Student: The target is an SH3 domain-containing protein from Chloroflexota.

Target sequence: MHYRVVADHVRSHDNTICFERGESIRVEQPDARYPGWWWCTDRRGRSGRVHESYFEEEDYRFVAREDYDARELTVCAGEVVEALDVRGDWALCRNSARETGWVPLAKLAPVASC

Starting antibody Fv: VH: QVQLQESGPGLVKPSETLSLTCTVSGGLSKSPLIAYGWIRQPPGKGLEWIGSIRYKGRTDYNPSLKSRVTISVDTSKNQFSLKMNSMTAADTAVYYCARAYVMDPSDFSDVQSYIFNYWGQGTLVTVSS VL: QSALTQPPSVSGAPGQRVAISCTGSSANIGAGNKVHWYQQLPRTAPKLLIYGNNIRASGVPDRFSGSQSGTSASLVITGLQPEDEADYFCQSFDRSLSAEVFGTGTKVTVL

The two are predicted to dock like this:
Amino acid sequence: MHYRVVADHVRSHDNTICFERGESIRVEQPDARYPGWWWCTDRRGRSGRVHESYFEEEDYRFVAREDYDARELTVCAGEVVEALDVRGDWALCRNSARETGWVPLAKLAPVASC
Amino acid sequence: QVQLQESGPGLVKPSETLSLTCTVSGGLSKSPLIAYGWIRQPPGKGLEWIGSIRYKGRTDYNPSLKSRVTISVDTSKNQFSLKMNSMTAADTAVYYCARAYVMDPSDFSDVQSYIFNYWGQGTLVTVSS
Amino acid sequence: QSALTQPPSVSGAPGQRVAISCTGSSANIGAGNKVHWYQQLPRTAPKLLIYGNNIRASGVPDRFSGSQSGTSASLVITGLQPEDEADYFCQSFDRSLSAEVFGTGTKVTVL
């Protein structure tokens, strides 16, 4: 699905959480702004937002269900991006330079045929 | 906009079983970070955790009550339930159902703990004397 | 008898600061277990105020704050308002009881 960026987004955090399927994740708190997203910490101590669909409970621990990188994509209004996945109010996007990262859906509008 | 509503009898005879149901508007969450629990409050007194249940059915009970408590979930009805056997006058209380975050209680733990973010209105259960 | 002890009551005038202590042990707060706080207005269900020691729940004013040190925690209300008159309960997991434990409760009276 292609989207047009309707408002600038600047990456809000660097060195953010990143994990592989099967890794243990510490869940710290729900995100105050985005329902279904949680601030989590990986085994290396990096923090970031993770959508609850990325992990499951196993033996009283939270474990990654799939690979994940919390990196946000910096984009400018007017750009067209491809949404690779959508979780809650964020989309995992790819720009024309094939860089990937998360962008809030509120900053995106579907490319309409008119 | 999660809403919880307790239902069940307000009066129970001594030695009988209490049965309460909580209906969750919008449905039970399948999230591993969400649980459902029962907490009670004797009139004029503090809060006591009874137990909690996950969508998949795993339960944690207060060990002081575990021998006579069963919590269950009915995913087809968006409900979870409390049964408590052998009721006595000491069990007279307001019973609350609640939805909780499931989180580690500390930086590392072999247990999980519950933070009750949404509560039902509560239902008074009186055990007749 | 309770694993988490609170003063039975505290009072303050509008605009003042009040603090509510929650005294635990090495089995709960002293083990590093986080503290959560609930407000219970008269004849209503409890409402989550603070969780994870110091994180305000959604919609909770910033005049409410929480802290933890050693085996104890504290809830502070600054700029006390008449609507803050309620009972307040702390909560933490207790490893020796293997249970969630609520504090004994504190009634806040606004003078």

Tutor: All structures and effects on binding discussed here come from computation, not measurement.

Student: Numbering sequentially along each chain, the first edit is VL p.Lys34Ser, in CDR-L1. What does it do?

Tutor: The starting design has no reliable placement on the target, so the partners of this lysine are unknown. The edit is expected to hurt. It trades a long, positive side chain for a small hydroxyl, but there are no contacts to explain the loss. The starting design remains the template, meaning the best design so far, on which each variant is built and against which it is judged.

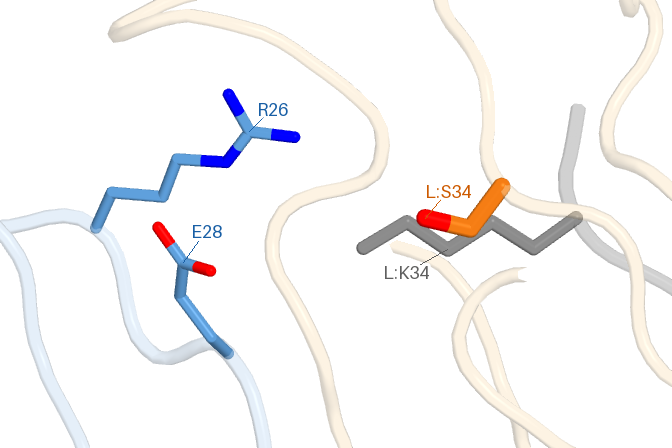
VL p.Lys34Ser is shown with target Arg26 and Glu28, with the old side chain in gray, the new one in orange and the target residues in blue. The close-ups each come from a single predicted structure, whose polar contacts are dashed; the text counts only contacts that most of the models share.

Student: What about VH p.Arg54Val, in CDR-H2?

Tutor: What the arginine touches is also uncertain. Replacing it is expected to reduce affinity, so it stays. Valine gives up reach, charge and side-chain hydrogen bonding, though which of these matters is unclear.

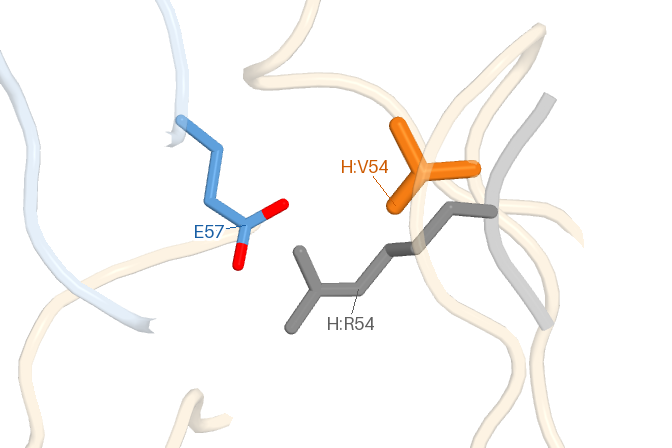
VH p.Arg54Val is shown with target Glu57.

Student: How does VH p.Ser31Glu, in CDR-H1, fare?

Tutor: No partners can be assigned to the serine in this template. Glutamate is expected to hurt and is not kept. Its extra length or negative charge may be unwelcome, but that is a guess from chemistry alone.

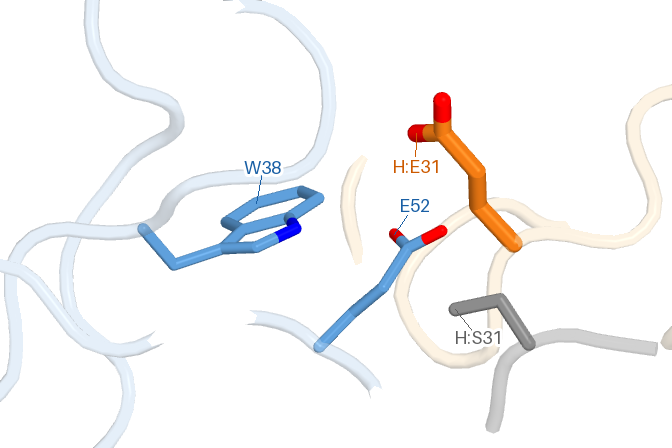
A close-up shows VH p.Ser31Glu with target Trp38 and Glu52.

Student: Back in CDR-L1, what happens with VL p.Lys34His?

Tutor: The contacts of the lysine are still undefined, and this edit is expected to reduce affinity. Histidine and serine are both shorter than lysine and lack its dependable positive charge, so length or charge may count here. The template keeps lysine.

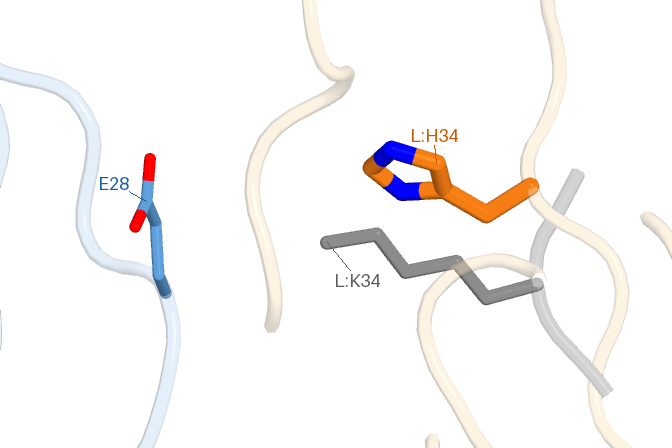
VL p.Lys34His appears with target Glu28.

Student: VH p.Asp107Lys reverses a charge in CDR-H3. What follows?

Tutor: The aspartate cannot be placed against the target with any certainty. The reversal is expected to leave affinity about the same and is not carried forward. The sign of this charge seems to matter little in this template.

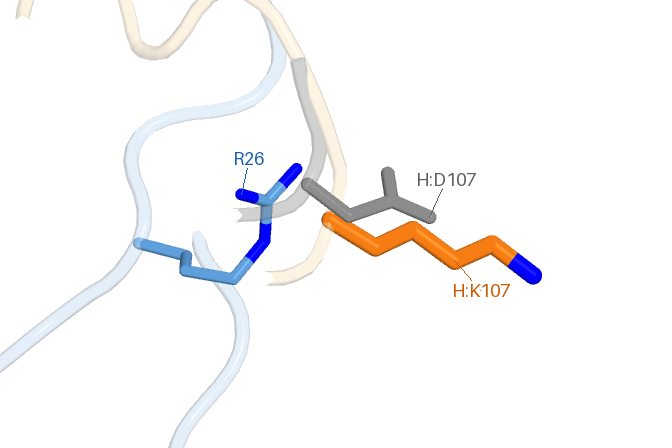
VH p.Asp107Lys is drawn with target Arg26.

Student: And VH p.Leu33Tyr, in CDR-H1?

Tutor: With the binding mode unsettled, the leucine has no known partners. Tyrosine is expected to hurt, so leucine stays. A larger, rigid ring with a polar tip may fit less well than an aliphatic side chain, although no dependable structure supports that reading.

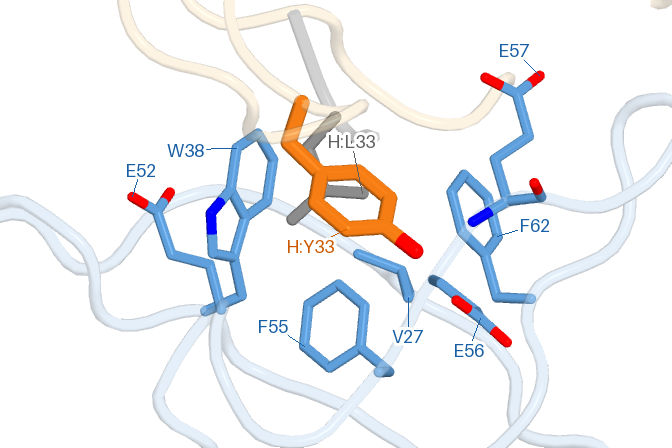
VH p.Leu33Tyr is shown with target Val27, Trp38, Glu52, Phe55, Glu56, Glu57 and Phe62.

Student: What does VH p.Phe108Ser do in CDR-H3?

Tutor: Whether the phenylalanine meets the target is unknown. The edit is expected to enhance affinity, and this variant becomes the template. The Fv now takes a well-defined position on the target, yet the serine makes no consistent contact with it. The benefit is presumably indirect: the bulky ring may obstruct docking or favor a less suitable loop shape.

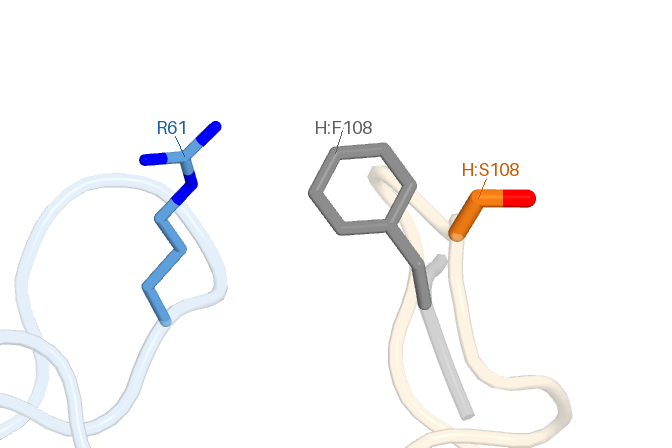
A close-up shows VH p.Phe108Ser with target Arg61.

Student: Further along that loop comes VH p.Gln112Leu. How does it compare?

Tutor: The glutamine rests against target Tyr60 and Phe62. Leucine is expected to help and joins the template. It keeps both aromatic partners and also reaches target Glu57. Elsewhere, VH Arg54 now lies against target Glu57, and VH Lys56 forms a salt bridge with target Glu56. A nonpolar side chain probably suits these rings better than an amide, which is costly to take out of water.

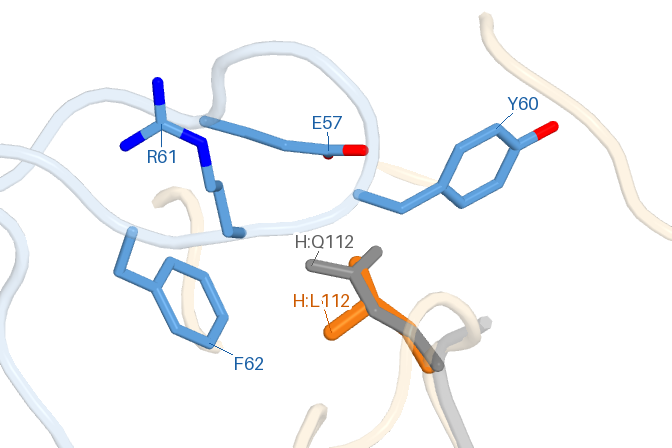
VH p.Gln112Leu appears with target Glu57, Tyr60, Arg61 and Phe62.

Student: What about a framework edit, VL p.Tyr51Leu?

Tutor: The tyrosine sits against target Pro30. This edit is expected to reduce affinity and is dropped. Leucine still meets that proline, and VH Pro32 even gains contact with target Glu56, so the contacts alone do not explain the result. Aromatic rings often stack well on proline, and leucine may be a poorer partner for it.

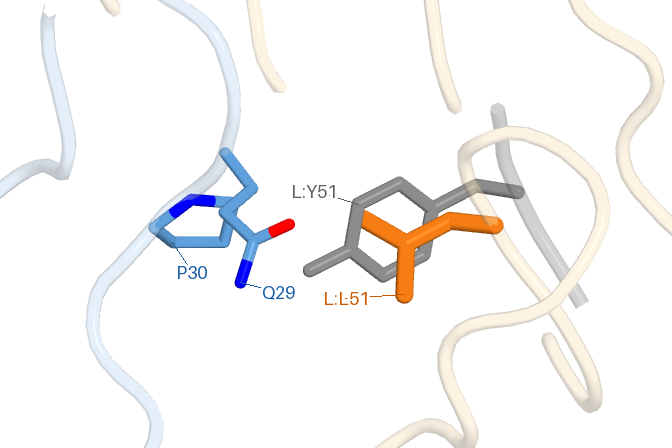
VL p.Tyr51Leu is drawn with target Gln29 and Pro30.

Student: In CDR-H1, what is the effect of VH p.Pro32Val?

Tutor: The proline contacts target Phe55. Valine is expected to enhance affinity, making this variant the new template. It keeps target Phe55 and adds target Glu56, Glu57 and Phe62. In exchange, VH Ser31 loses its hydrogen bond to target Glu52, and VH Arg54 no longer lies against target Glu57. The broader packing seems to outweigh those losses, perhaps because removing the proline ring lets the backbone adjust.

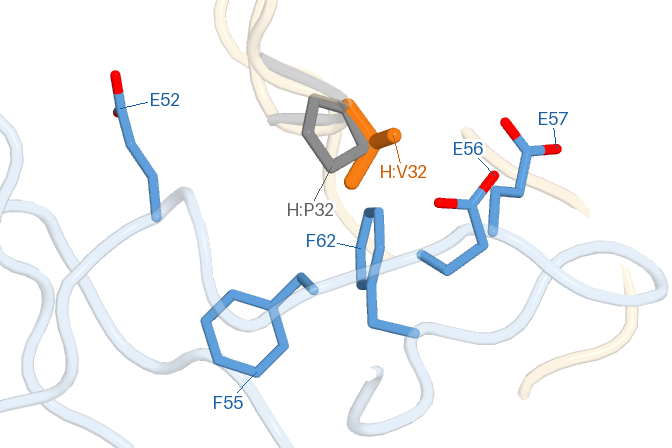
VH p.Pro32Val is shown with target Glu52, Phe55, Glu56, Glu57 and Phe62.

Student: VH p.Val102Ile adds one carbon in CDR-H3. How does it fare?

Tutor: The valine presses against target Phe62. The edit is expected to hurt greatly, so valine stays. Isoleucine still touches that ring, but VH Val32 loses target Glu56 and Glu57, and the salt bridge from VH Lys56 to target Glu56 disappears. VH Ser31 regains its hydrogen bond to target Glu52 and VH Ile34 meets target Trp38, without making up the difference. The likely reading is a tight space, where even a little extra bulk shifts the neighboring loops.

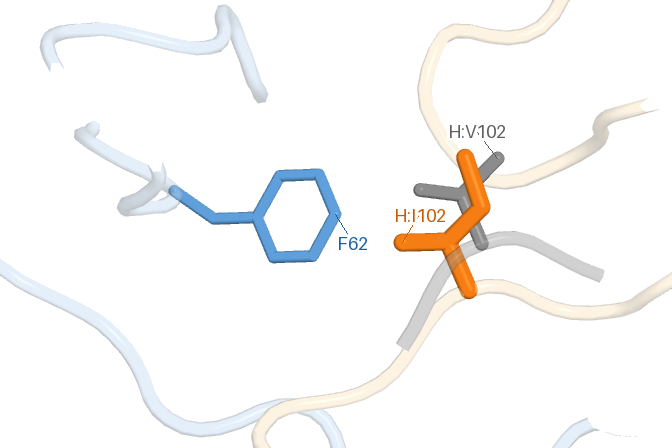
A close-up shows VH p.Val102Ile with target Phe62.

Student: What happens with VH p.Leu112Asp?

Tutor: This leucine lies against target Glu57, Tyr60 and Phe62. Aspartate is expected to reduce affinity sharply, and the template is unchanged. The variant no longer docks in any dependable way, so its contacts cannot be described. A short, charged side chain probably covers the rings poorly and repels the glutamate. That fits the predicted order here: leucine, then neutral glutamine, then aspartate.

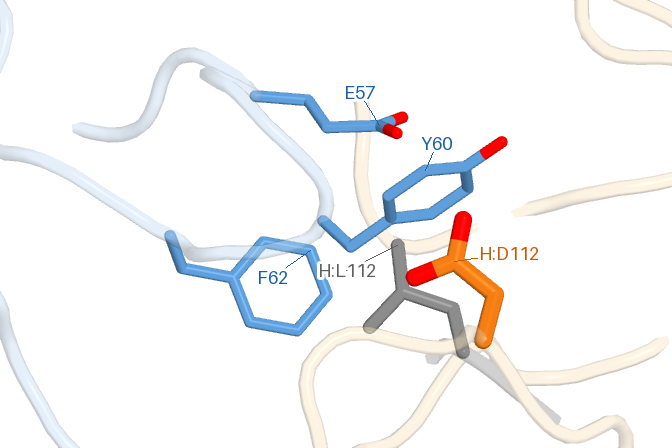
VH p.Leu112Asp, laid onto the pose of the template, is shown with target Glu57, Tyr60 and Phe62.

Student: And VH p.Ser29Thr, in CDR-H1?

Tutor: The serine only grazes target Glu52. Threonine is expected to hurt and is left out. It brushes the same residue just as lightly, so the contacts offer no explanation. Its branched side chain may suit the shape of the loop less well.

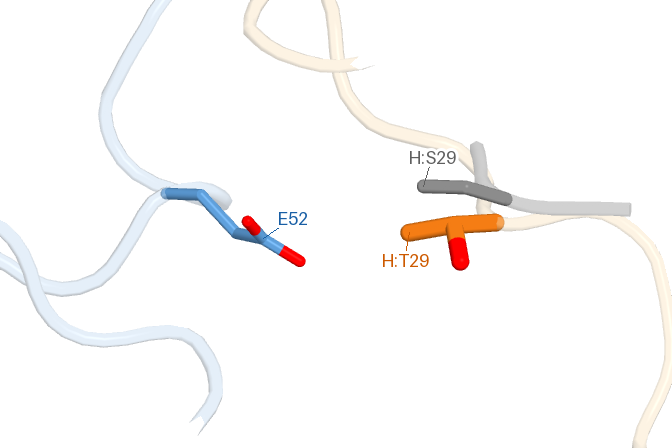
VH p.Ser29Thr appears with target Glu52.

Student: How about VH p.Asp104Asn, in CDR-H3?

Tutor: The aspartate has no lasting contact with the target. This edit is expected to help, and it enters the template. Asparagine forms a hydrogen bond to the backbone of target Tyr60. Its amide is nearly the same size as the carboxylate but can donate a hydrogen bond, which may explain the gain. Shedding a negative charge near an acidic surface could also contribute.

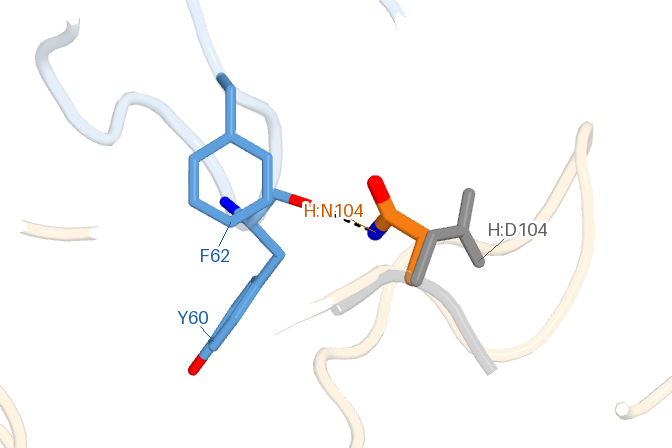
VH p.Asp104Asn is drawn with target Tyr60 and Phe62.

Student: What does VH p.Asp107Glu do?

Tutor: The aspartate makes only glancing contact with target Arg26. Lengthening it is expected to make little difference, so the template keeps aspartate. Glutamate does settle against that arginine, but a new contact need not bring a net gain. Since lysine is also roughly neutral in the starting design, this looks like a tolerant position at the edge of the interface.

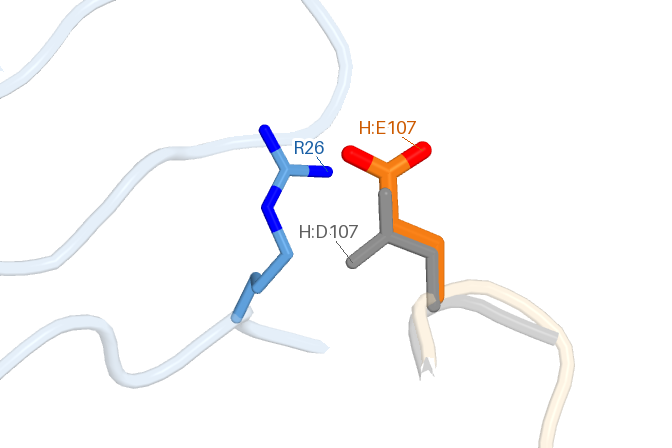
A close-up shows VH p.Asp107Glu with target Arg26.

Student: How does VH p.Asn104Leu compare with the template?

Tutor: The asparagine holds the backbone of target Tyr60 through a hydrogen bond. Replacing it is expected to reduce affinity, so it is retained. Leucine loses the bond and merely skims target Tyr60 and Arg61. It is uncharged too, which suggests that the value of asparagine lies at least partly in its hydrogen bond, beyond simply being neutral.

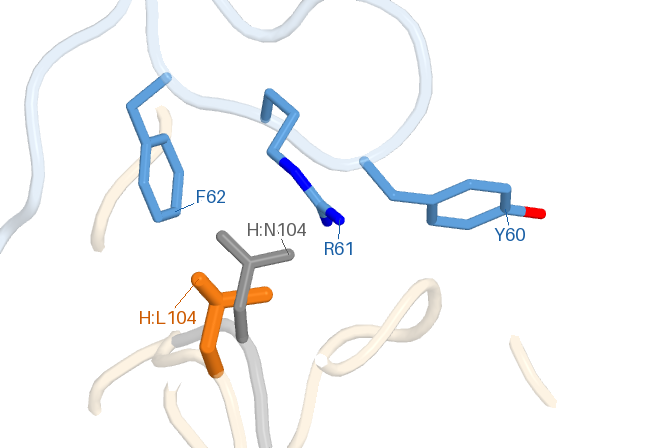
VH p.Asn104Leu is shown with target Tyr60, Arg61 and Phe62.

Student: And next to it, VH p.Met103Tyr?

Tutor: The methionine nestles against target Val27, Glu28 and Trp38. Tyrosine is expected to hurt and is not adopted. It keeps target Val27 and Glu28 but loses the tryptophan. VH Asn104 gives up its bond to target Tyr60, instead touching target Arg26 and hydrogen bonding to the backbone of target Val27. Packing is also lost between VH Ser31 and target Glu52, and between VH Leu112 and target Glu57. Flexible methionine probably follows this surface, whereas a rigid ring forces the loop to rearrange.

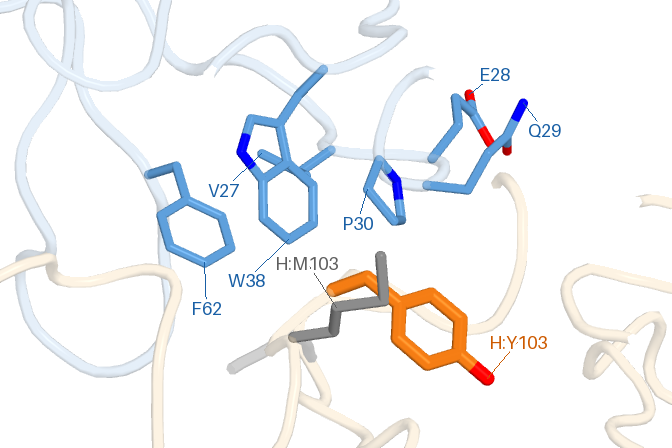
VH p.Met103Tyr appears with target Val27, Glu28, Gln29, Pro30, Trp38 and Phe62.

Student: Which design comes out best overall?

Tutor: It is the one carrying VH p.Pro32Val + p.Asp104Asn + p.Phe108Ser + p.Gln112Leu, with VL unchanged. Together these edits are expected to enhance affinity greatly over the start, and the interface is predicted with confidence.

Its sequence is: VH: QVQLQESGPGLVKPSETLSLTCTVSGGLSKSVLIAYGWIRQPPGKGLEWIGSIRYKGRTDYNPSLKSRVTISVDTSKNQFSLKMNSMTAADTAVYYCARAYVMNPSDSSDVLSYIFNYWGQGTLVTVSS VL: QSALTQPPSVSGAPGQRVAISCTGSSANIGAGNKVHWYQQLPRTAPKLLIYGNNIRASGVPDRFSGSQSGTSASLVITGLQPEDEADYFCQSFDRSLSAEVFGTGTKVTVL

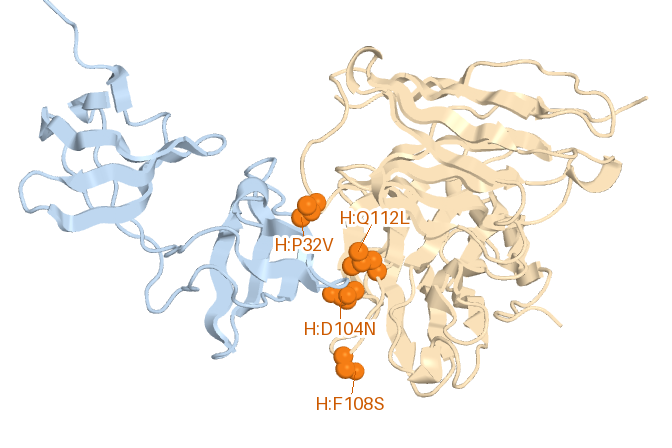
The whole final complex is shown with the target in pale blue, the binder in pale orange and the side chains that differ from the start as orange spheres.

Student: So what does this target want from a binder?

Tutor: The predictions favor closely fitted, nonaromatic hydrophobic side chains against a largely aromatic target surface. VH Val32, Leu33, Val102 and Leu112 gather around target Phe62, while VH Leu33 and Met103 cover target Val27 and Trp38. Binder rings have their place at target Pro30, which meets VH Tyr101 and VL Tyr51, with VL Tyr51 and Ile55 also touching target Gln29.

Around that core, the predictions favor matched polar groups. VH Arg54 and Arg58 form salt bridges with target Glu57, VH Ser31 hydrogen bonds to target Glu52, and VH Asn104 bonds to the backbone of target Tyr60. Serine is also preferred to phenylalanine at VH 108, even without a steady contact.

They argue most strongly against the extra bulk of isoleucine at VH 102 and an acidic residue at VH 112. They also disfavor tyrosine at VH 33 or 103, glutamate at VH 31, threonine at VH 29, leucine at VH 104 or VL 51, and giving up the long, basic side chains at VH 54 and VL 34.